Scientist: A lone tryptophan sits on a strand among the helices and loops of our site, on a bacterial Peptidase M15A C-terminal domain-containing protein. The binder is an antibody Fv.

The target is: MGDLSPHFSRSEFVCKHCGMGAPVDRRLVDVLERIRAITGKPLVIVSGSRCIPHNRAVGGVPNSRHVAGQAADIAAERATGAQARAAGATGVGLKGPWAVHVDVRRTSPATWRY

The starting design is: VH: QVQLQESGPGLVKPSETLSLTCTVSGFSISDGLWHWVRQAPGKGLEWLGVIFHDGGTIYNTPFTSRLTISVDTSKNQFSLKLSSVTAADTAVYYCARNDYDYSYHWGQGTLVTVSS VL: EIVLTQSPDFQSVTPKEKVTITCRASQSVYDNLHWYQQKPDQSPKLLIKHASTLESGIPSRFSGSGSGTDFTLTINSLEAEDAATYYCQQTAGTSITFGQGTKLEIK

Predicted structure:
Amino acid sequence: MGDLSPHFSRSEFVCKHCGMGAPVDRRLVDVLERIRAITGKPLVIVSGSRCIPHNRAVGGVPNSRHVAGQAADIAAERATGAQARAAGATGVGLKGPWAVHVDVRRTSPATWRY
Amino acid sequence: QVQLQESGPGLVKPSETLSLTCTVSGFSISDGLWHWVRQAPGKGLEWLGVIFHDGGTIYNTPFTSRLTISVDTSKNQFSLKLSSVTAADTAVYYCARNDYDYSYHWGQGTLVTVSS
Amino acid sequence: EIVLTQSPDFQSVTPKEKVTITCRASQSVYDNLHWYQQKPDQSPKLLIKHASTLESGIPSRFSGSGSGTDFTLTINSLEAEDAATYYCQQTAGTSITFGQGTKLEIK
Repeated sequence: MGDLSPHFSRSEFVCKHCGMGAPVDRRLVDVLERIRAITGKPLVIVSGSRCIPHNRAVGGVPNSRHVAGQAADIAAERATGAQARAAGATGVGLKGPWAVHVDVRRTSPATWRY
Repeated sequence: QVQLQESGPGLVKPSETLSLTCTVSGFSISDGLWHWVRQAPGKGLEWLGVIFHDGGTIYNTPFTSRLTISVDTSKNQFSLKLSSVTAADTAVYYCARNDYDYSYHWGQGTLVTVSS
Repeated sequence: EIVLTQSPDFQSVTPKEKVTITCRASQSVYDNLHWYQQKPDQSPKLLIKHASTLESGIPSRFSGSGSGTDFTLTINSLEAEDAATYYCQQTAGTSITFGQGTKLEIK
């Protein structure tokens, strides 16, 4: 039982550079729980919120959803892009067939490849 | 110790709405994914859709215009409504739960016949 | 839509034989392929999840193998109680689909 939801805690989403970053968006946590339930597999959060210096250091765009706490990168081989989209992710970044970035953008849904 | 029980009318007239309820015991409806699946006589299994505890739904494409799945947390129940039914909708209807480790529990099924 | 095609549609088998049922997906489902047993007038029962993981309480004579598009359910010494229809199911796509079923009967 995590402190945000049954399977997720704040500590999984903190910025790796400063240990804080923007609070994670509840909608993102809900999408991640749906993916967990659809796949029946644990998700590994590789990157959650990013402070502005860290986002710049990793090559993130200035308006990155990671800076707003609205995105998470997850380990490959957990969920397909189709599973992530079905769970309600509106931004989905793929490595091969795998969703490795999910976000809850309010703009038009987007899927891309790395 | 999850138990699911389908209930509702066994006979529905063509063009009307088929309505079923699944009553859940042993777990809170807040825990897991809740599916409806049907099986026409002598045919295979057909997934209809799923509802998450937060009210989000995914429907199988052929049913998106006719199907509504809803949850009533106060009664620990979830429901199916299928509008504009025809004889092709005659089937055994199952409710089912899957958990976060992909274990499934199925109801007993209830036959719904669509006939004048 | 991801189509699952099972083979054979029907098989009449003798107790203690090894039985193999196949499922072919129209596109890769990776390991998101599951096997169900359904006895007459009963609800489906999960046997194998994620291609090869045996569900709790299922006898070890059942096993699953495969990944991608080609999957196999094996019963290693059939028992009379195994007479049933078997379905594969995929959960990789945006919709869940089942194979058409394979009916096993006892000779």

Colleague: Every structure and effect here is computed by a predictive model, not measured. Numbering is sequential along each chain. Antibody residues carry VH or VL, and the rest are the target's.

Scientist: VL Asp31, in CDR-L1, forms a salt bridge with target Lys41. What does VL D31T do?

Colleague: It comes out far behind the start in the prediction, with no reliable placement on the target. Threonine is neutral, so the likely cost is leaving Lys41 without its charge partner.

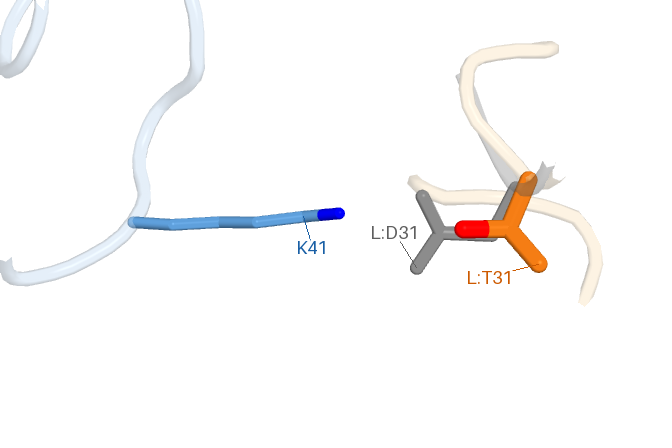
VL D31T is overlaid on the starting pose near Lys41, with the old side chain gray, the new one orange and the target blue. Each close-up shows one of several predicted models, with close polar atoms joined by dashes; some don't hold up in repeat predictions, and the text doesn't count them.

Scientist: VL His50, in CDR-L2, hydrogen-bonds to the Thr39 backbone and rests against Gly40 and Lys41. What about VL H50T?

Colleague: That is predicted to diminish binding sharply, so the start remains the running best. The modelled arrangement is too uncertain to read, but threonine may be too short to reach that target loop.

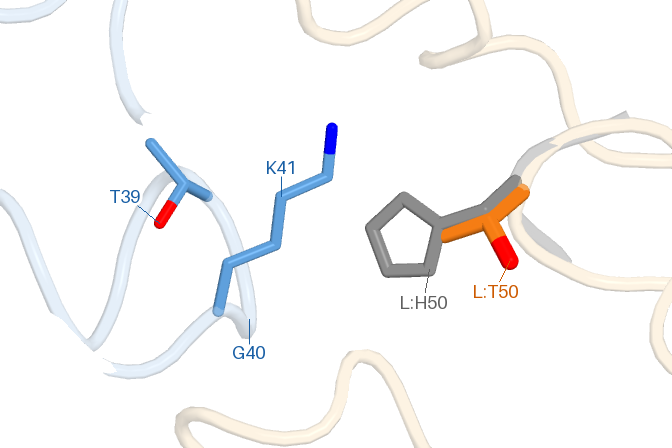
VL H50T is overlaid on the starting pose beside Thr39, Gly40 and Lys41.

Scientist: VH Gly56, in CDR-H2, only grazes Arg34. How does VH G56F fare?

Colleague: It is expected to help, and becomes the running best. The ring lies against Arg34, Ala87 and Gly88, probably covering surface that glycine leaves open.

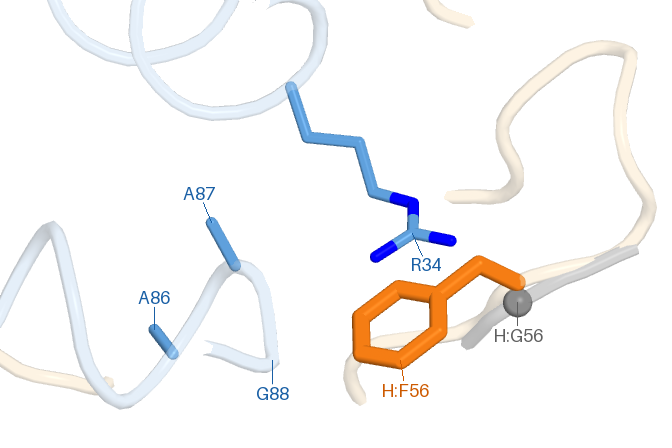
VH G56F is shown with Arg34, Ala86, Ala87 and Gly88.

Scientist: VL Ala92, in CDR-L3, hydrogen-bonds through its backbone to Thr80. And VL A92V?

Colleague: This candidate falls behind in the prediction. The bond disappears and valine only brushes Thr80, Ala82 and Gln83, although VL Thr94 gains contact with Ala86. A branched side chain may fit less comfortably here.

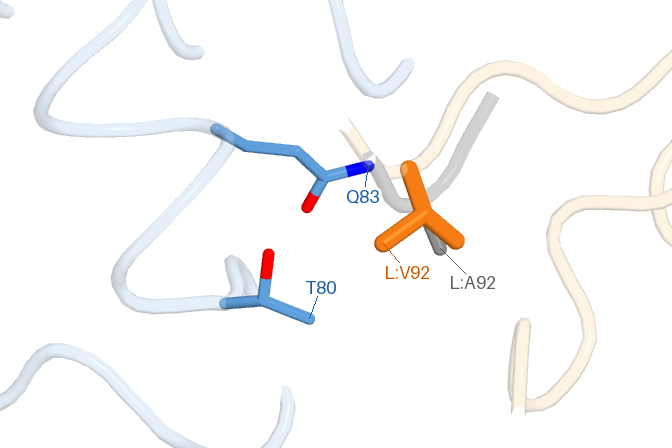
VL A92V appears beside Thr80 and Gln83.

Scientist: VL Asn32, in CDR-L1, hydrogen-bonds to Gln83. What happens with VL N32F?

Colleague: It is predicted to boost binding greatly, and is carried forward. Phenylalanine nestles among Thr39, Lys41, Thr80, Gln83 and that tryptophan, Trp98. Burying a broad ring there seems to be worth much more than the polar bond it replaces.

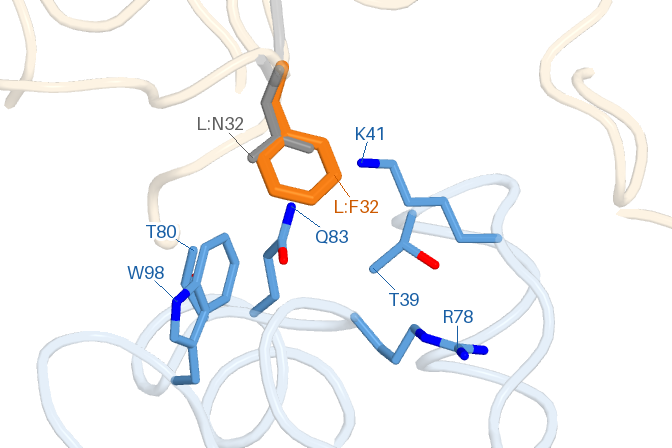
VL N32F is drawn among Thr39, Lys41, Arg78, Thr80, Gln83 and Trp98.

Scientist: Take VH N98Q with VL T91N. In CDR-H3, VH Asn98 hydrogen-bonds to the Ala37 backbone, while in CDR-L3 the backbone of VL Thr91 bonds to Gln83.

Colleague: The pair comes out ahead in the prediction, and both join the running best. Those bonds persist, VL Asn91 adds a hydrogen bond to the Ile38 backbone, and VL Thr94 reaches Ala86. Satisfying more backbone at the helix end plausibly helps, but neither mutation can take the credit alone.

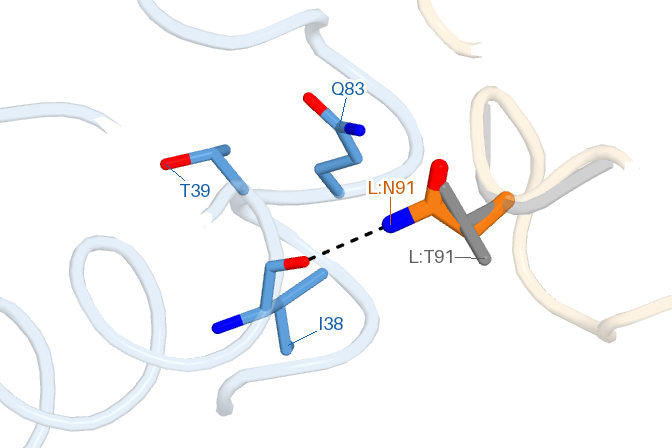
VL T91N is shown with Ile38, Thr39 and Gln83.

Scientist: VH Leu33, in CDR-H1, leans on Ala37. What does VH L33V do?

Colleague: The prediction is essentially level, and leucine stays. The shorter valine hardly reaches Ala37, suggesting that this contact contributes little.

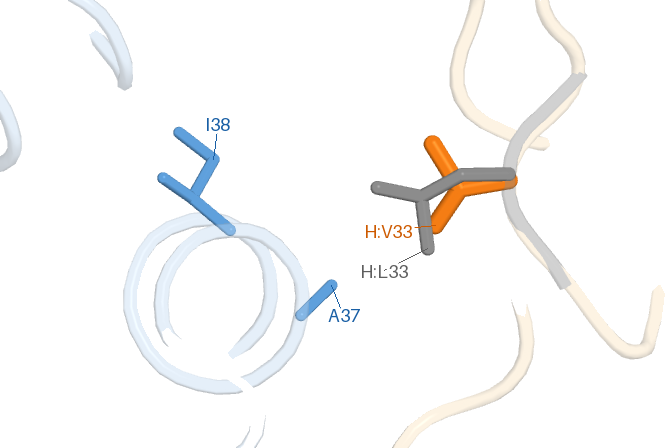
VH L33V appears next to Ala37 and Ile38.

Scientist: VL Phe32 touches Thr39, Lys41, Thr80, Gln83 and Trp98. How about adding a hydroxyl with VL F32Y?

Colleague: Little change is expected, so phenylalanine is kept. Tyrosine gives up Trp98, retains the other contacts and hydrogen-bonds to the Arg78 backbone. The exchange may be about even, with the shared ring doing most of the work.

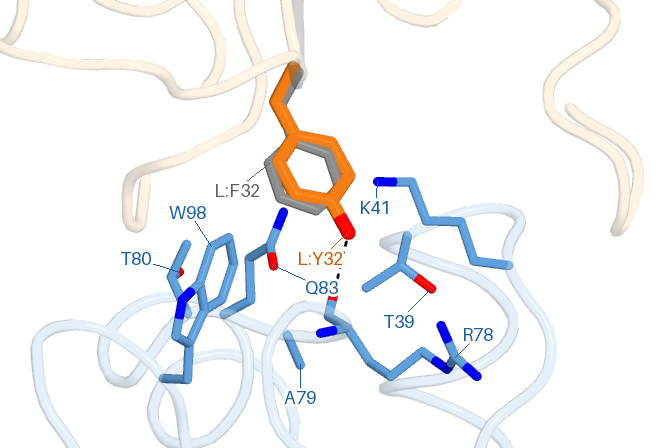
VL F32Y is drawn with neighbors including Lys41, Arg78, Gln83 and Trp98.

Scientist: Consider VH F52I with VH Y100D. VH Phe52, in CDR-H2, covers Arg34 and Ile38. VH Tyr100, in CDR-H3, touches His7 and Ala37, and its backbone bonds to Arg36.

Colleague: Together they are expected to hurt. Isoleucine keeps Arg34 but loses Ile38, which VH Leu33 now contacts. Aspartate keeps the backbone bond and hydrogen-bonds to His7 but leaves Ala37, and neighboring VH Asp101 loses its salt bridge with Arg36. Reduced helix coverage or the lost bridge could be responsible.

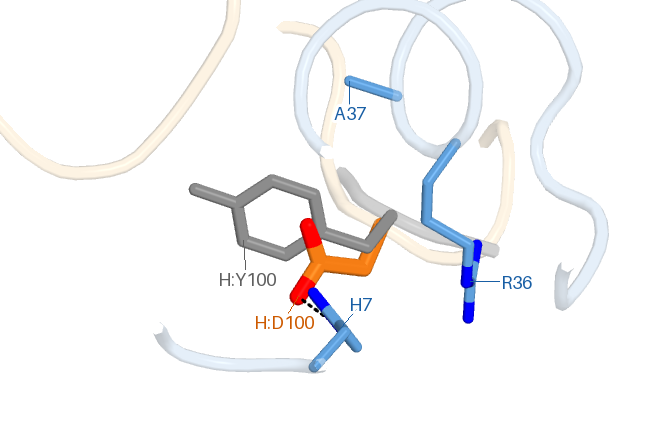
VH Y100D is shown with His7, Arg36 and Ala37.

Scientist: What of VL F32N with VL A92V? The ring occupies the niche by Trp98, and the alanine's backbone bonds to Thr80.

Colleague: The prediction puts this candidate behind. Asparagine merely skims Lys41 and Gln83. Valine here touches Thr80 and keeps the backbone bond, so it does not always break it. Losing the ring probably matters, though valine is also unfavorable alone.

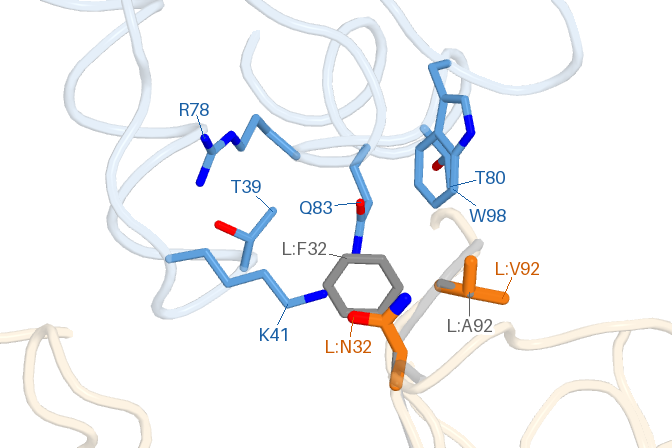
VL F32N and VL A92V appear with Thr39, Lys41, Arg78, Thr80, Gln83 and Trp98.

Scientist: VL Tyr30, in CDR-L1, lies across Thr80, Pro97 and Trp98, and VL Asn91 bonds to the Ile38 backbone and Gln83. What about VL Y30V with VL N91L?

Colleague: They are predicted to diminish binding. Valine retains Pro97 and Trp98 but misses Thr80. Leucine keeps the backbone bond to Gln83 and touches Ile38 without bonding to it. VH Gln98 picks up a bond to the Ile38 backbone and VH Leu33 contacts that residue, while VL Thr94 leaves Ala86. The gains apparently cannot offset losing ring and amide together.

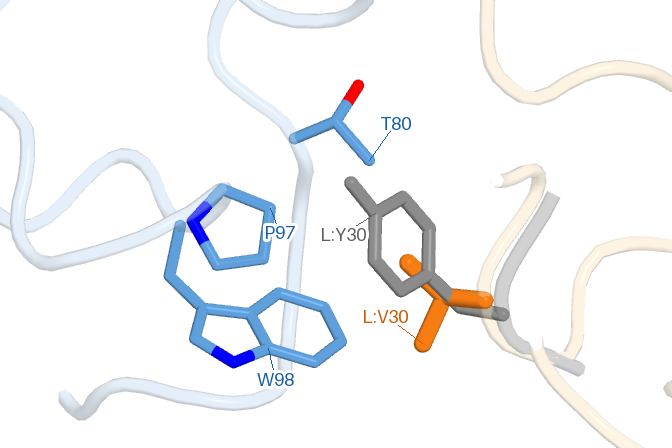
VL Y30V is drawn beside Thr80, Pro97 and Trp98.

Scientist: VH Phe56 meets Arg34, Ala87 and Gly88, and VH Gln98 bonds to the Ala37 backbone. How do VH F56G and VH Q98R fare together?

Colleague: They come out behind in the prediction. Arginine bonds to the backbones of Ala37 and Ile38, but glycine leaves just a glancing contact with Arg34. The missing ring is the likelier cause, given its earlier benefit, and arginine's own effect is unresolved.

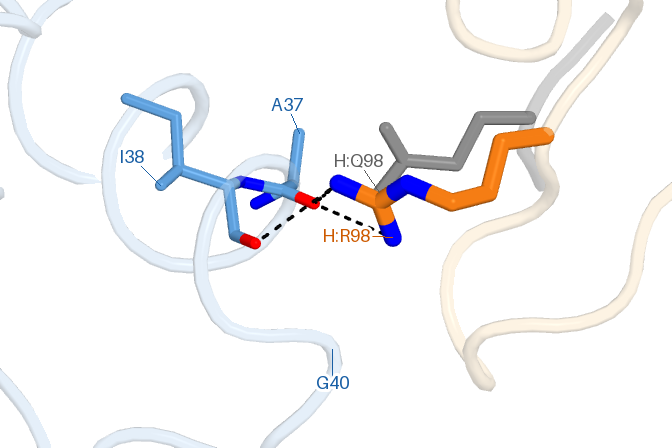
VH Q98R is shown with Ala37, Ile38 and Gly40.

Scientist: Back to VL Asp31 and its salt bridge with Lys41. What does VL D31E do?

Colleague: Predicted binding holds about steady, and aspartate stays. Glutamate keeps the bridge and lies along Lys41, while VL Phe32 loses contact with that lysine. Set beside the threonine result, this suggests that charge matters more than length.

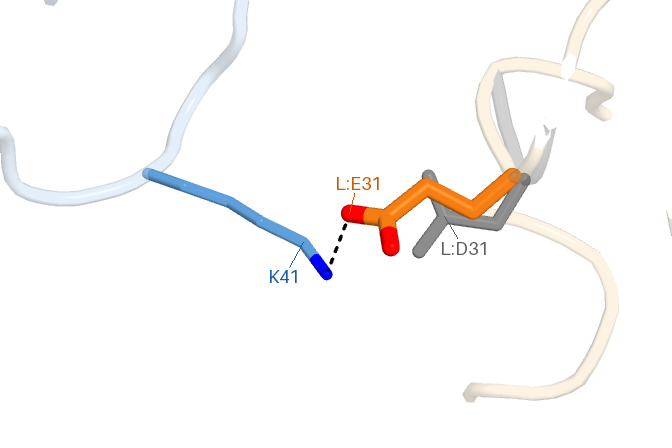
VL D31E appears beside Lys41.

Scientist: And VH F52E with VH Y100Q? Again, the phenylalanine covers Arg34 and Ile38, while the tyrosine meets His7, Ala37 and, through its backbone, Arg36.

Colleague: This combination is expected to hurt badly. Glutamate forms a salt bridge with Arg34 but loses Ile38. Glutamine preserves tyrosine's contacts and adds a hydrogen bond to His7. VH Asp54 is no longer near the like-charged Asp30, and VL Thr94 loses Ala86. These contacts don't explain so large a drop, though burying polar groups in place of rings may be costly.

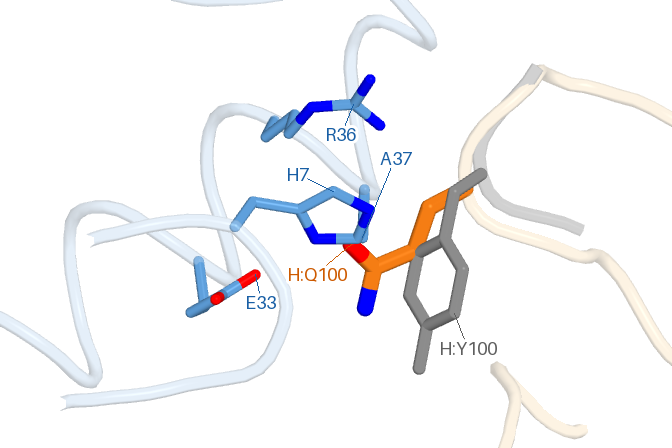
VH Y100Q is drawn with His7, Glu33, Arg36 and Ala37.

Scientist: What about VH F52L with VH Y102N? VH Phe52 rests on Arg34 and Ile38, and VH Tyr102, in CDR-H3, lightly brushes Ile38, Thr39 and Gly40.

Colleague: The pair is predicted to diminish binding. Leucine retains only Arg34, and asparagine faintly touches Thr39 and Gly40. Every replacement of VH Phe52 loses its Ile38 contact, which hints that the ring matters, but each comes with another mutation.

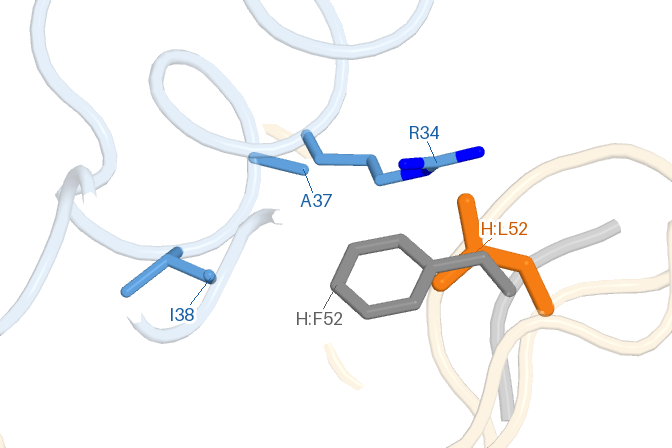
VH F52L is shown with Arg34, Ala37 and Ile38.

Scientist: Which candidate ranks highest overall?

Colleague: The one carrying VH G56F, VH N98Q, VL N32F and VL T91N. It comes out far ahead of the start in the prediction, with a confidently modelled interface.

Its sequence is: VH: QVQLQESGPGLVKPSETLSLTCTVSGFSISDGLWHWVRQAPGKGLEWLGVIFHDGFTIYNTPFTSRLTISVDTSKNQFSLKLSSVTAADTAVYYCARQDYDYSYHWGQGTLVTVSS VL: EIVLTQSPDFQSVTPKEKVTITCRASQSVYDFLHWYQQKPDQSPKLLIKHASTLESGIPSRFSGSGSGTDFTLTINSLEAEDAATYYCQQNAGTSITFGQGTKLEIK

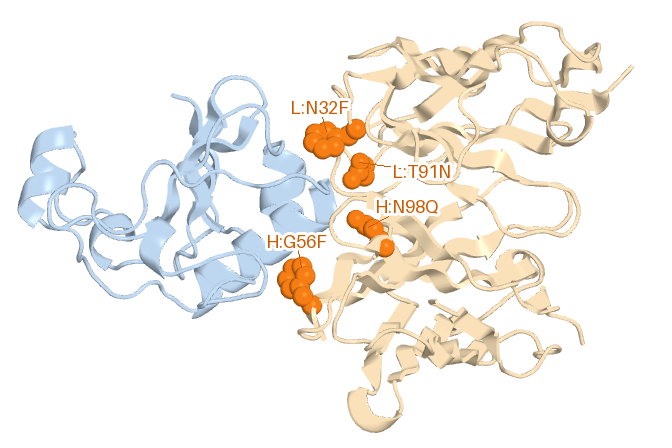
The whole final complex shows the target in pale blue and the binder in pale orange, with side chains that differ from the start as orange spheres.

Scientist: So what does this target want from a binder?

Colleague: The predictions favor an aromatic ring at VL position 32, beside Trp98, and phenylalanine at VH position 56, against Arg34 and Ala87. They also favor an acidic residue at VL position 31 for Lys41, and VL His50 against the same loop. Evidence from paired mutations supports the amides VH Gln98 and VL Asn91 for the backbone at the helix end, and keeping the rings of VH Phe52, VH Tyr100 and VL Tyr30. The predictions argue against threonine at VL position 31 or 50, valine at VL position 92, and trading those rings for smaller or polar side chains, even when a new hydrogen bond or salt bridge appears.